# Side-chain substitutions in a minibinder against Pyrobaculum carbon monoxide dehydrogenase

The target, carbon monoxide dehydrogenase from Pyrobaculum (possibly a single domain): MKVDESGQFHVDKPPAKVVELLTKPEVVARLIPGVSKVEKAGDEYVGEAVVKLGHLSGKMATRFKYAEVRDDGVVITGRATGMQTTADFKIEVAVKPSGGGSLVDWRFQGEARGLAATLAPSVVKGALRKMAEEAAQNLAQYINSLQ

The starting minibinder, 94 residues long: MSAKEALLEAAQRVLEAVKGVSPKVYELAKKASDRAEALIRLRAEGKDTEEPRHKFVEAMMGLGQVLQEYKEGVEEAEEAFKEFREALERFANS

Predicted starting complex, target first:
Amino acid sequence: MKVDESGQFHVDKPPAKVVELLTKPEVVARLIPGVSKVEKAGDEYVGEAVVKLGHLSGKMATRFKYAEVRDDGVVITGRATGMQTTADFKIEVAVKPSGGGSLVDWRFQGEARGLAATLAPSVVKGALRKMAEEAAQNLAQYINSLQ
Amino acid sequence: MSAKEALLEAAQRVLEAVKGVSPKVYELAKKASDRAEALIRLRAEGKDTEEPRHKFVEAMMGLGQVLQEYKEGVEEAEEAFKEFREALERFANS
């Protein structure tokens, strides 16, 4: 099953600073809800997230990499596995000047497979949408809190 | 064998396979088996199955998580659980 979410937000930092922060895997990982730690494994970053599906919380192993790094954005791809579910995801971020700061456009594309996607697709879709929206909010709050 | 009969048989194989593991694992397997029976009954009655499907998924995820915590001694239980998951997916698609 597929999820495709997008949005935008403003931050008071210039585009170069925003892109610099987005290239730091430890920053990206800390903004994803439930992530506990991230380690580098070759060209990938490996971590563990605690994810809530309905009333059950569980651990999902997460792997991601930078598919593209540009002067004006990044593309991140990854896979999360756990709770009898596999989710593939792609995150696109584009950063443009806006006044004295930046306009950040983001798009989250995910595809989930497994037991929950087959039997409870509405729960999986809701969880993926919430996580994408929370990640975007966390990133905006983090960037705006920096000096 | 019908998809529902296969699901019920797979549930029983899980119950047998986990009897010697722990009371906690057995309780989780019994919960999953009960949820399989409830789903089958409500579908046969033509009733809405959204909530039963969600509860069943939660029970299956809970059982699977606890089995993954064991390093050894649960190989039969893991195979039975895999067969149960596969039978459930076939039932859901039937």

The target site combined a largely hydrophobic helical stretch, including Leu115, Leu119 and Val123, with strands and loops bearing Leu53, His55, Leu56, Met83 and Gln84. The binder faced it with helix 3, including Arg53, His54, Val57, Glu58 and Met61, and helix 4, including Phe81, Arg85 and Leu88.

All structures and binding effects were computed, and none was tested by experiment. Each step made substitutions in the running best, initially the starting design. Residues below belong to the binder unless assigned to the target.

## Step 1: Arg85 to proline, Glu89 to asparagine

The model suggested that proline in place of Arg85 and asparagine in place of Glu89 left affinity about where it was. Pro85 still touched target Leu115 but could not supply arginine's hydrogen bond to target Gln84. Asn89 met target Thr118 and Leu119, possibly offsetting this and other lost contacts. Neither substitution was kept.

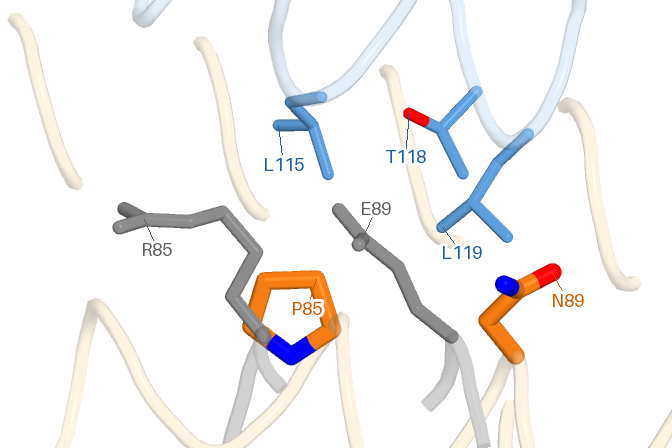
Proline in place of Arg85 and asparagine in place of Glu89, with old side chains gray, new ones orange, and target Leu115, Thr118 and Leu119 blue. These views use one predicted model apiece and draw its polar contacts as dashes; some don't hold up in repeat predictions, and the text doesn't count them.

## Step 2: Glu58 to tryptophan, Arg85 to tyrosine

Predicted binding with tryptophan in place of Glu58 and tyrosine in place of Arg85 worsened. Glu58 had rested against target His55, and Arg85 had hydrogen-bonded to target Gln84. Bulky rings may have suited these polar partners poorly, but the variant could not be placed reliably, leaving its contacts unknown.

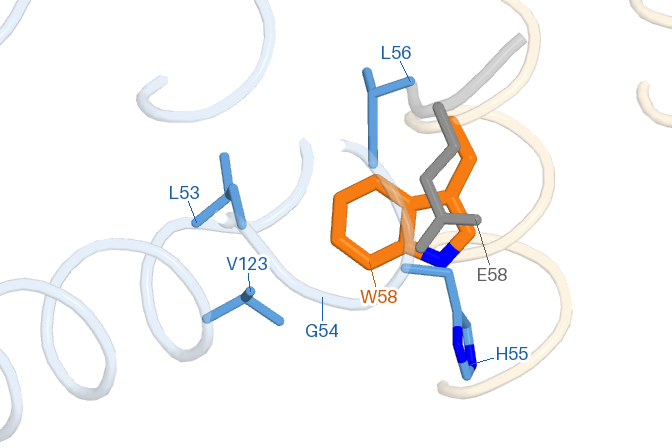
Tryptophan in place of Glu58, with target Leu53, His55 and Leu56.

## Step 3: Arg53 to methionine, Met61 to lysine, Phe81 to tyrosine, Leu88 to isoleucine

With methionine in place of Arg53, lysine in place of Met61, tyrosine in place of Phe81 and isoleucine in place of Leu88, the modeled hold on the target was looser than the running best's. No dependable pose emerged. Met61 had nestled among target Leu53, Leu56 and Met83, where burying a charge would probably be costly, though any of the four changes could have contributed.

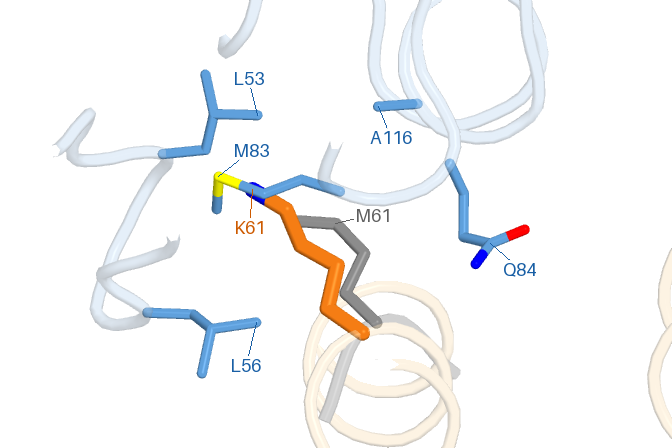
Lysine in place of Met61, with target Leu53, Leu56 and Met83.

## Step 4: Gln68 to valine, Leu88 to tyrosine

For valine in place of Gln68 and tyrosine in place of Leu88, the computed result was a loss of binding. Gln68 had only grazed target Gln84, whereas Leu88 had lain against target Leu115 and Leu119. A larger, more polar side chain may have fitted those leucines badly, although the new arrangement was uncertain.

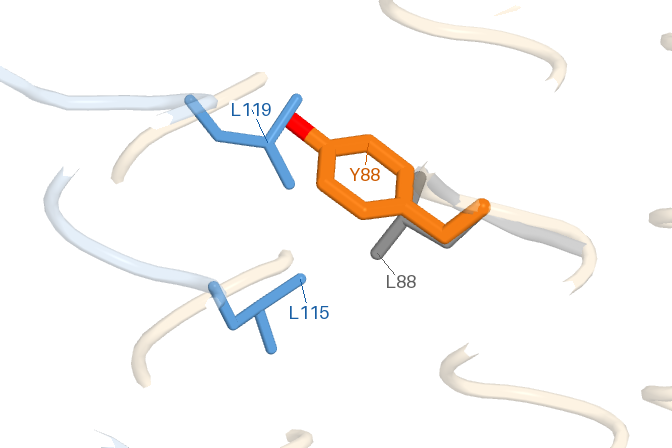
Tyrosine in place of Leu88, with target Leu115 and Leu119.

## Step 5: Glu58 to histidine, Gln65 to tyrosine, Phe81 to threonine, Glu89 to tryptophan

The model suggested that histidine in place of Glu58, tyrosine in place of Gln65, threonine in place of Phe81 and tryptophan in place of Glu89 lowered affinity. Both contacting helices changed, including side chains that had met target His55 and Gln84. Without a trustworthy complex, the contacts could not explain the loss.

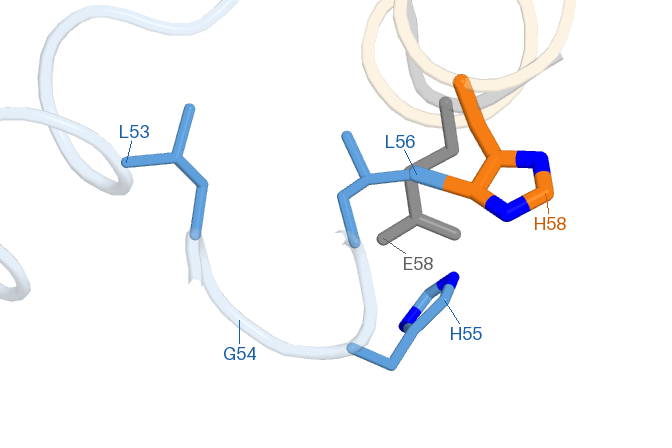
Histidine in place of Glu58, with target Gly54, His55 and Leu56.

## Step 6: Phe81 to aspartate, Glu89 to proline

Modeled binding with aspartate in place of Phe81 and proline in place of Glu89 weakened. Aspartate removed the ring that had leaned on target Gln84, and proline, lacking a backbone amide hydrogen, may have disturbed helix 4. The variant's position on the target was unresolved.

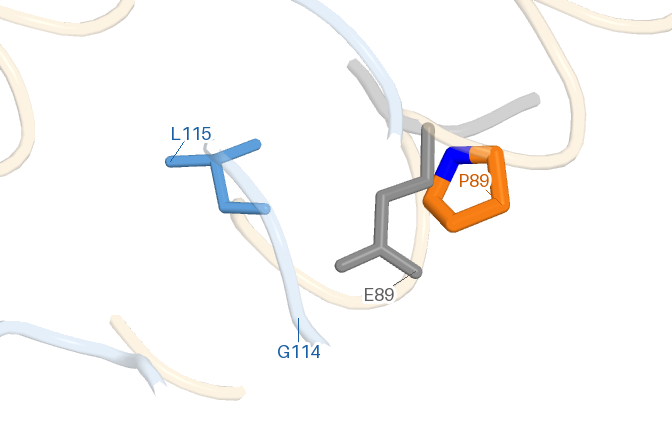
Proline in place of Glu89, with target Gly114 and Leu115.

## Step 7: Met60 to isoleucine, Met61 to tyrosine

With isoleucine in place of Met60 and tyrosine in place of Met61, the predicted hold was neither clearly firmer nor looser. Tyr61 kept methionine's partners and added hydrogen bonds to target Thr85 and the backbone of target Met83. However, Ile60 scarcely reached target Leu115, and Phe81's packing and Arg85's hydrogen bond with target Gln84 disappeared. These changes perhaps canceled out, and the starting design remained the running best.

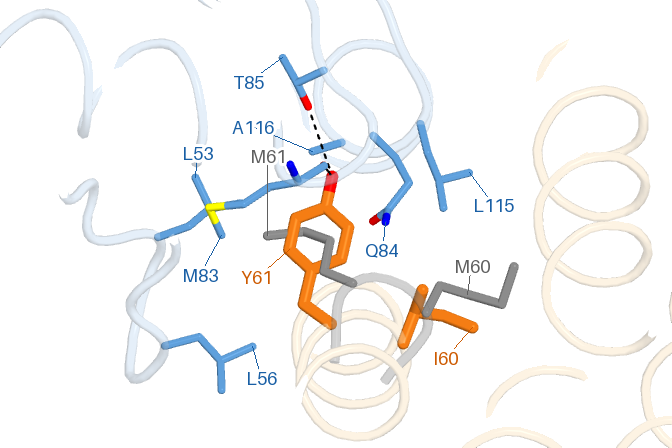
Isoleucine in place of Met60 and tyrosine in place of Met61, with target Leu56, Met83, Thr85 and Leu115.

## Step 8: His54 to phenylalanine, Glu89 to methionine

For phenylalanine in place of His54 and methionine in place of Glu89, the result was a large predicted gain in binding. Phe54 retained histidine's contacts with target Ala120 and Val123 and also reached target Leu53 and Gly54, bridging the two sides of the site. Met89 settled against target Leu115 and Thr118, whereas glutamate had hardly engaged the target. On helix 3, Glu50 gained contacts with target Ala120, Pro121 and Ser122.

Nonpolar side chains plausibly matched these hydrophobic patches better, though neither substitution could be credited alone. Both were carried forward.

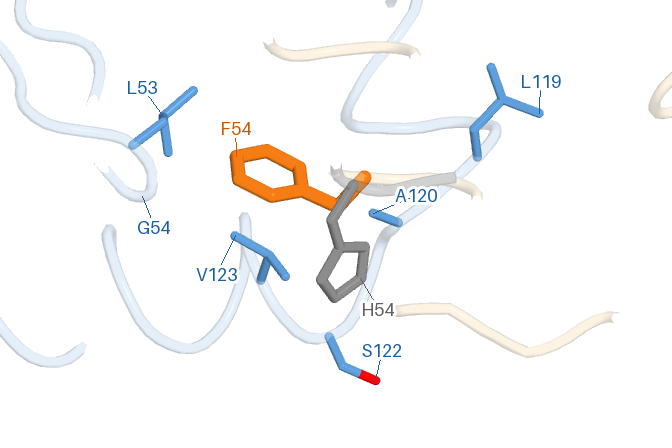
Phenylalanine in place of His54, with target Leu53, Gly54, Ala120 and Val123.

## Step 9: Ala38 to glutamate, Arg85 to lysine

The model suggested that glutamate in place of Ala38 and lysine in place of Arg85 left affinity higher than before. Like arginine, Lys85 hydrogen-bonded to target Gln84 and lay against target Leu115. Position 38, on helix 2, had no lasting target contact before or after. The contacts did not explain the gain, but both substitutions joined the running best.

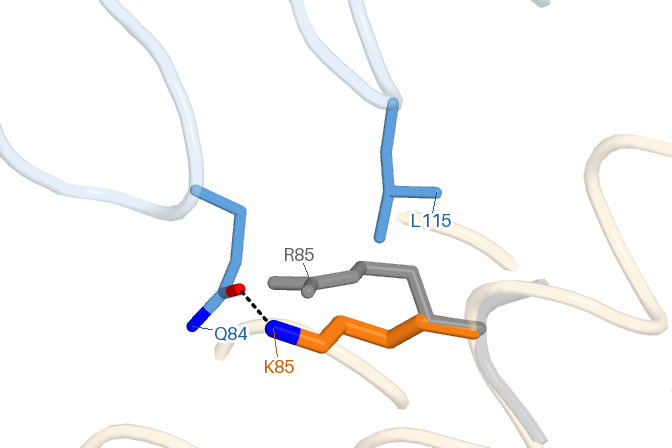
Lysine in place of Arg85, with target Gln84 and Leu115.

## Step 10: Leu88 to tryptophan, Met89 to serine

Computed binding with tryptophan in place of Leu88 and serine in place of Met89 worsened sharply. Trp88 traded leucine's contact with target Leu119 for packing and a hydrogen bond at target Thr118, while the short Ser89 lost methionine's contacts. Arg53 also stopped resting on target Leu119. New hydrogen bonding apparently could not replace hydrophobic coverage.

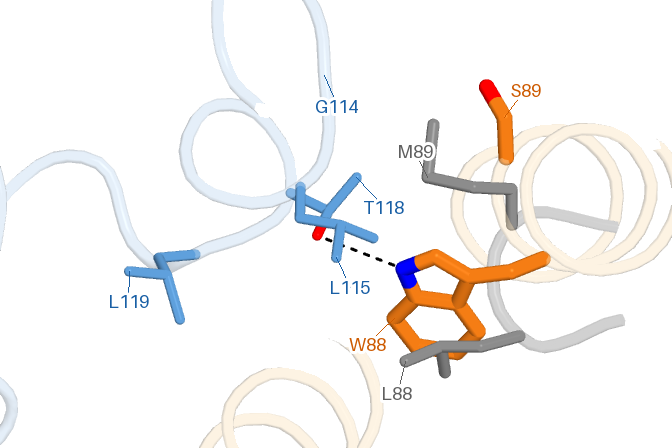
Tryptophan in place of Leu88 and serine in place of Met89, with target Leu115, Thr118 and Leu119.

## Step 11: Glu50 to leucine, Lys85 to asparagine

With leucine in place of Glu50 and asparagine in place of Lys85, the expected hold was far looser, and no pose was convincing. Glu50 had hydrogen-bonded to both the backbone and side chain of target Ser122, which leucine's side chain cannot do. Asparagine may also have been too short to reach target Gln84.

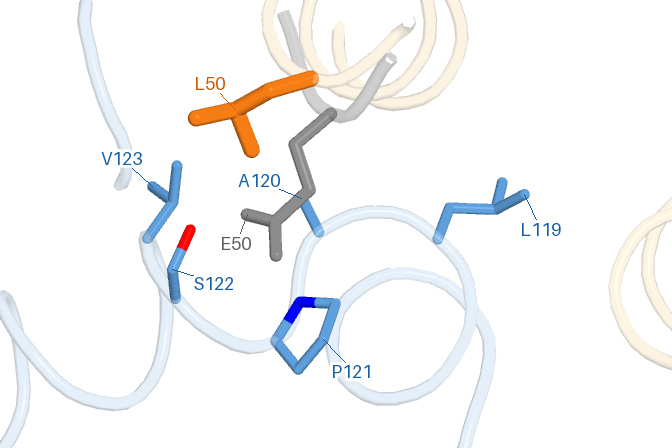
Leucine in place of Glu50, with target Ala120, Pro121 and Ser122.

## Step 12: Glu50 to valine, Glu58 to aspartate

For valine in place of Glu50 and aspartate in place of Glu58, the prediction was a large loss of binding. Valine offered target Ser122 no polar group, and aspartate shortened a side chain that by now hydrogen-bonded to the backbone of target His55. Either could have mattered, but the modeled complex was too uncertain to tell.

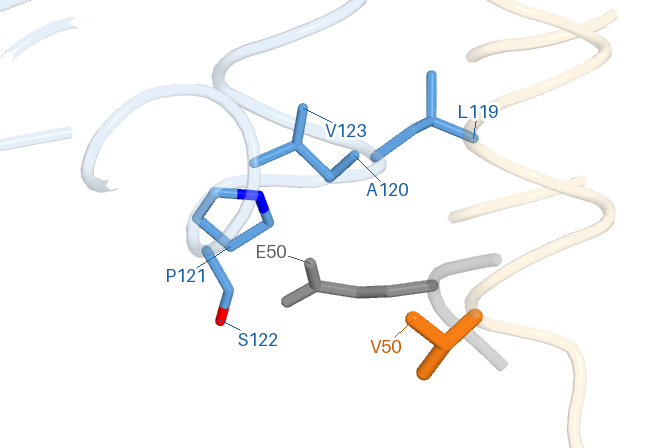
Valine in place of Glu50, with target Ala120, Pro121 and Ser122.

## Step 13: Glu50 to isoleucine, Gln65 to tyrosine

The model suggested that isoleucine in place of Glu50 and tyrosine in place of Gln65 left affinity much lower. Position 50 again lost its carboxylate, and Gln65 had been touching target Leu56 and hydrogen-bonding to the backbone of target Ser57. Lost polar contacts were a plausible cause, with no reliable structure to confirm it.

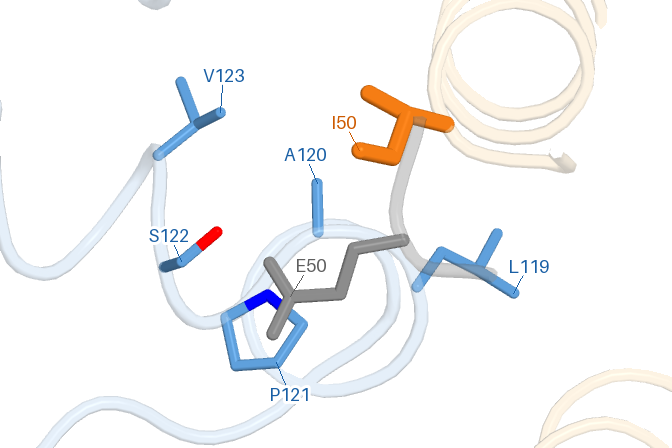
Isoleucine in place of Glu50, with target Ala120, Pro121 and Ser122.

## Step 14: Lys31 to glutamate, Phe54 to leucine, Gly62 to serine, Lys85 to glutamate

Predicted binding with glutamate in place of both Lys31 and Lys85, leucine in place of Phe54 and serine in place of Gly62 declined. Of phenylalanine's partners, Leu54 kept only target Val123, and Glu85 merely brushed target Gln84 and Leu115. Glu50 lost contacts too. Positions 31 and 62 made little or no contact either way, so 54 and 85 seemed likelier causes.

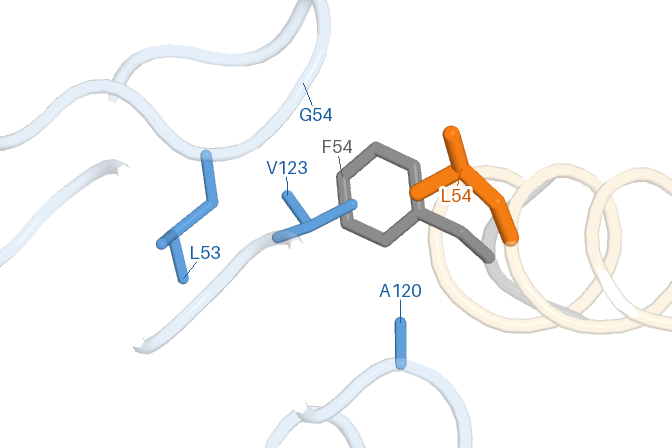
Leucine in place of Phe54, with target Leu53, Gly54, Ala120 and Val123.

## Step 15: Glu50 to glutamine, Arg53 to glutamate

With glutamine in place of Glu50 and glutamate in place of Arg53, the computed hold was much looser than the running best's. The binding geometry was unclear. Glutamine can still form hydrogen bonds, so the loss may have reflected the altered charges or the removal of the long arginine that had lain on target Leu119.

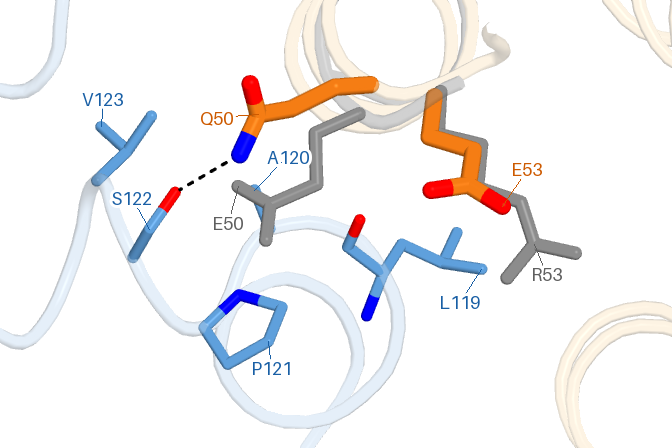
Glutamine in place of Glu50 and glutamate in place of Arg53, with target Leu119, Pro121 and Ser122.

## Step 16: Phe56 and Val57 to alanine, Met61 to isoleucine, Lys82 to glutamate

For alanine in place of both Phe56 and Val57, isoleucine in place of Met61 and glutamate in place of Lys82, the result was a predicted gain in binding. Ala57 kept only target Leu119 as a partner, and Ile61 only target Leu56 and Met83. Position 56 remained out of steady contact, and Glu82 just reached target Gln84.

Meanwhile Arg53 gained hydrogen bonds to the backbone of target Thr118 and Leu119, Glu58 met target Leu56, and Glu50 lost contacts with target Ala120, Pro121 and Ser122. Smaller side chains may have let helix 3 settle differently, though no single substitution was isolated. All four were kept.

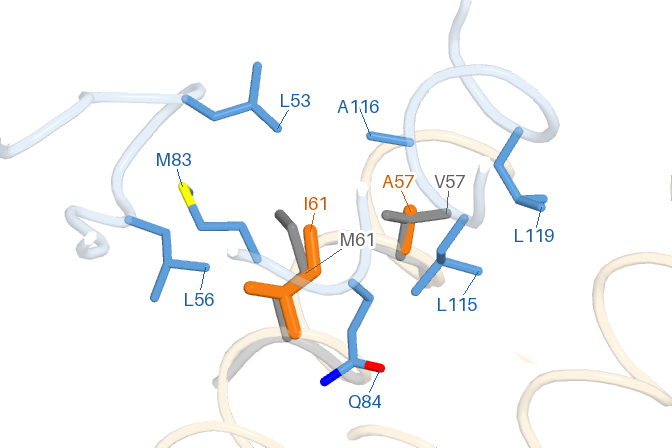
Isoleucine in place of Met61 and alanine in place of Val57, with target Leu56, Met83, Leu115 and Leu119.

## The resulting design

The overall best combined the substitutions of steps 8, 9 and 16. It had a confidently modeled interface and was predicted to bind far better than the starting design.

Its sequence: MSAKEALLEAAQRVLEAVKGVSPKVYELAKKASDRAEELIRLRAEGKDTEEPRFKAAEAMIGLGQVLQEYKEGVEEAEEAFEEFKEALMRFANS

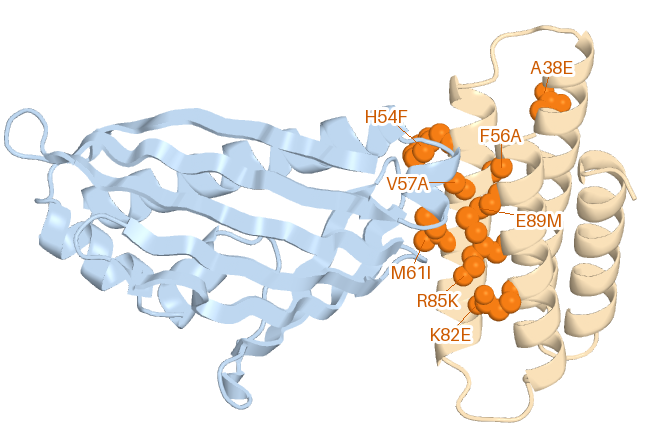
The final complex, with the target pale blue, the binder pale orange, and side chains that differ from the start as orange spheres.

## What this target wants from a binder

The predictions favored a hydrophobic center: aromatic Phe54 spanning target Leu53 and Val123, an uncharged side chain such as Ile61 against target Leu56 and Met83, Met60 and Met89 on target Leu115, and Ala57, Leu88 and Ala92 around target Leu119. Around that center they favored long polar side chains, with Arg53, Glu58 and Gln65 hydrogen-bonding to the target backbone and Lys85 to target Gln84, which Phe81 also touched.

The predictions disfavored variants with large rings at 58 or 88, a charge at 61, tyrosine at 65, small polar residues at 81, or glutamate at 53 or 85. Every variant replacing Glu50 also fared much worse, although the final design did without its contacts. Because substitutions always came in groups, each of these preferences remained an inference.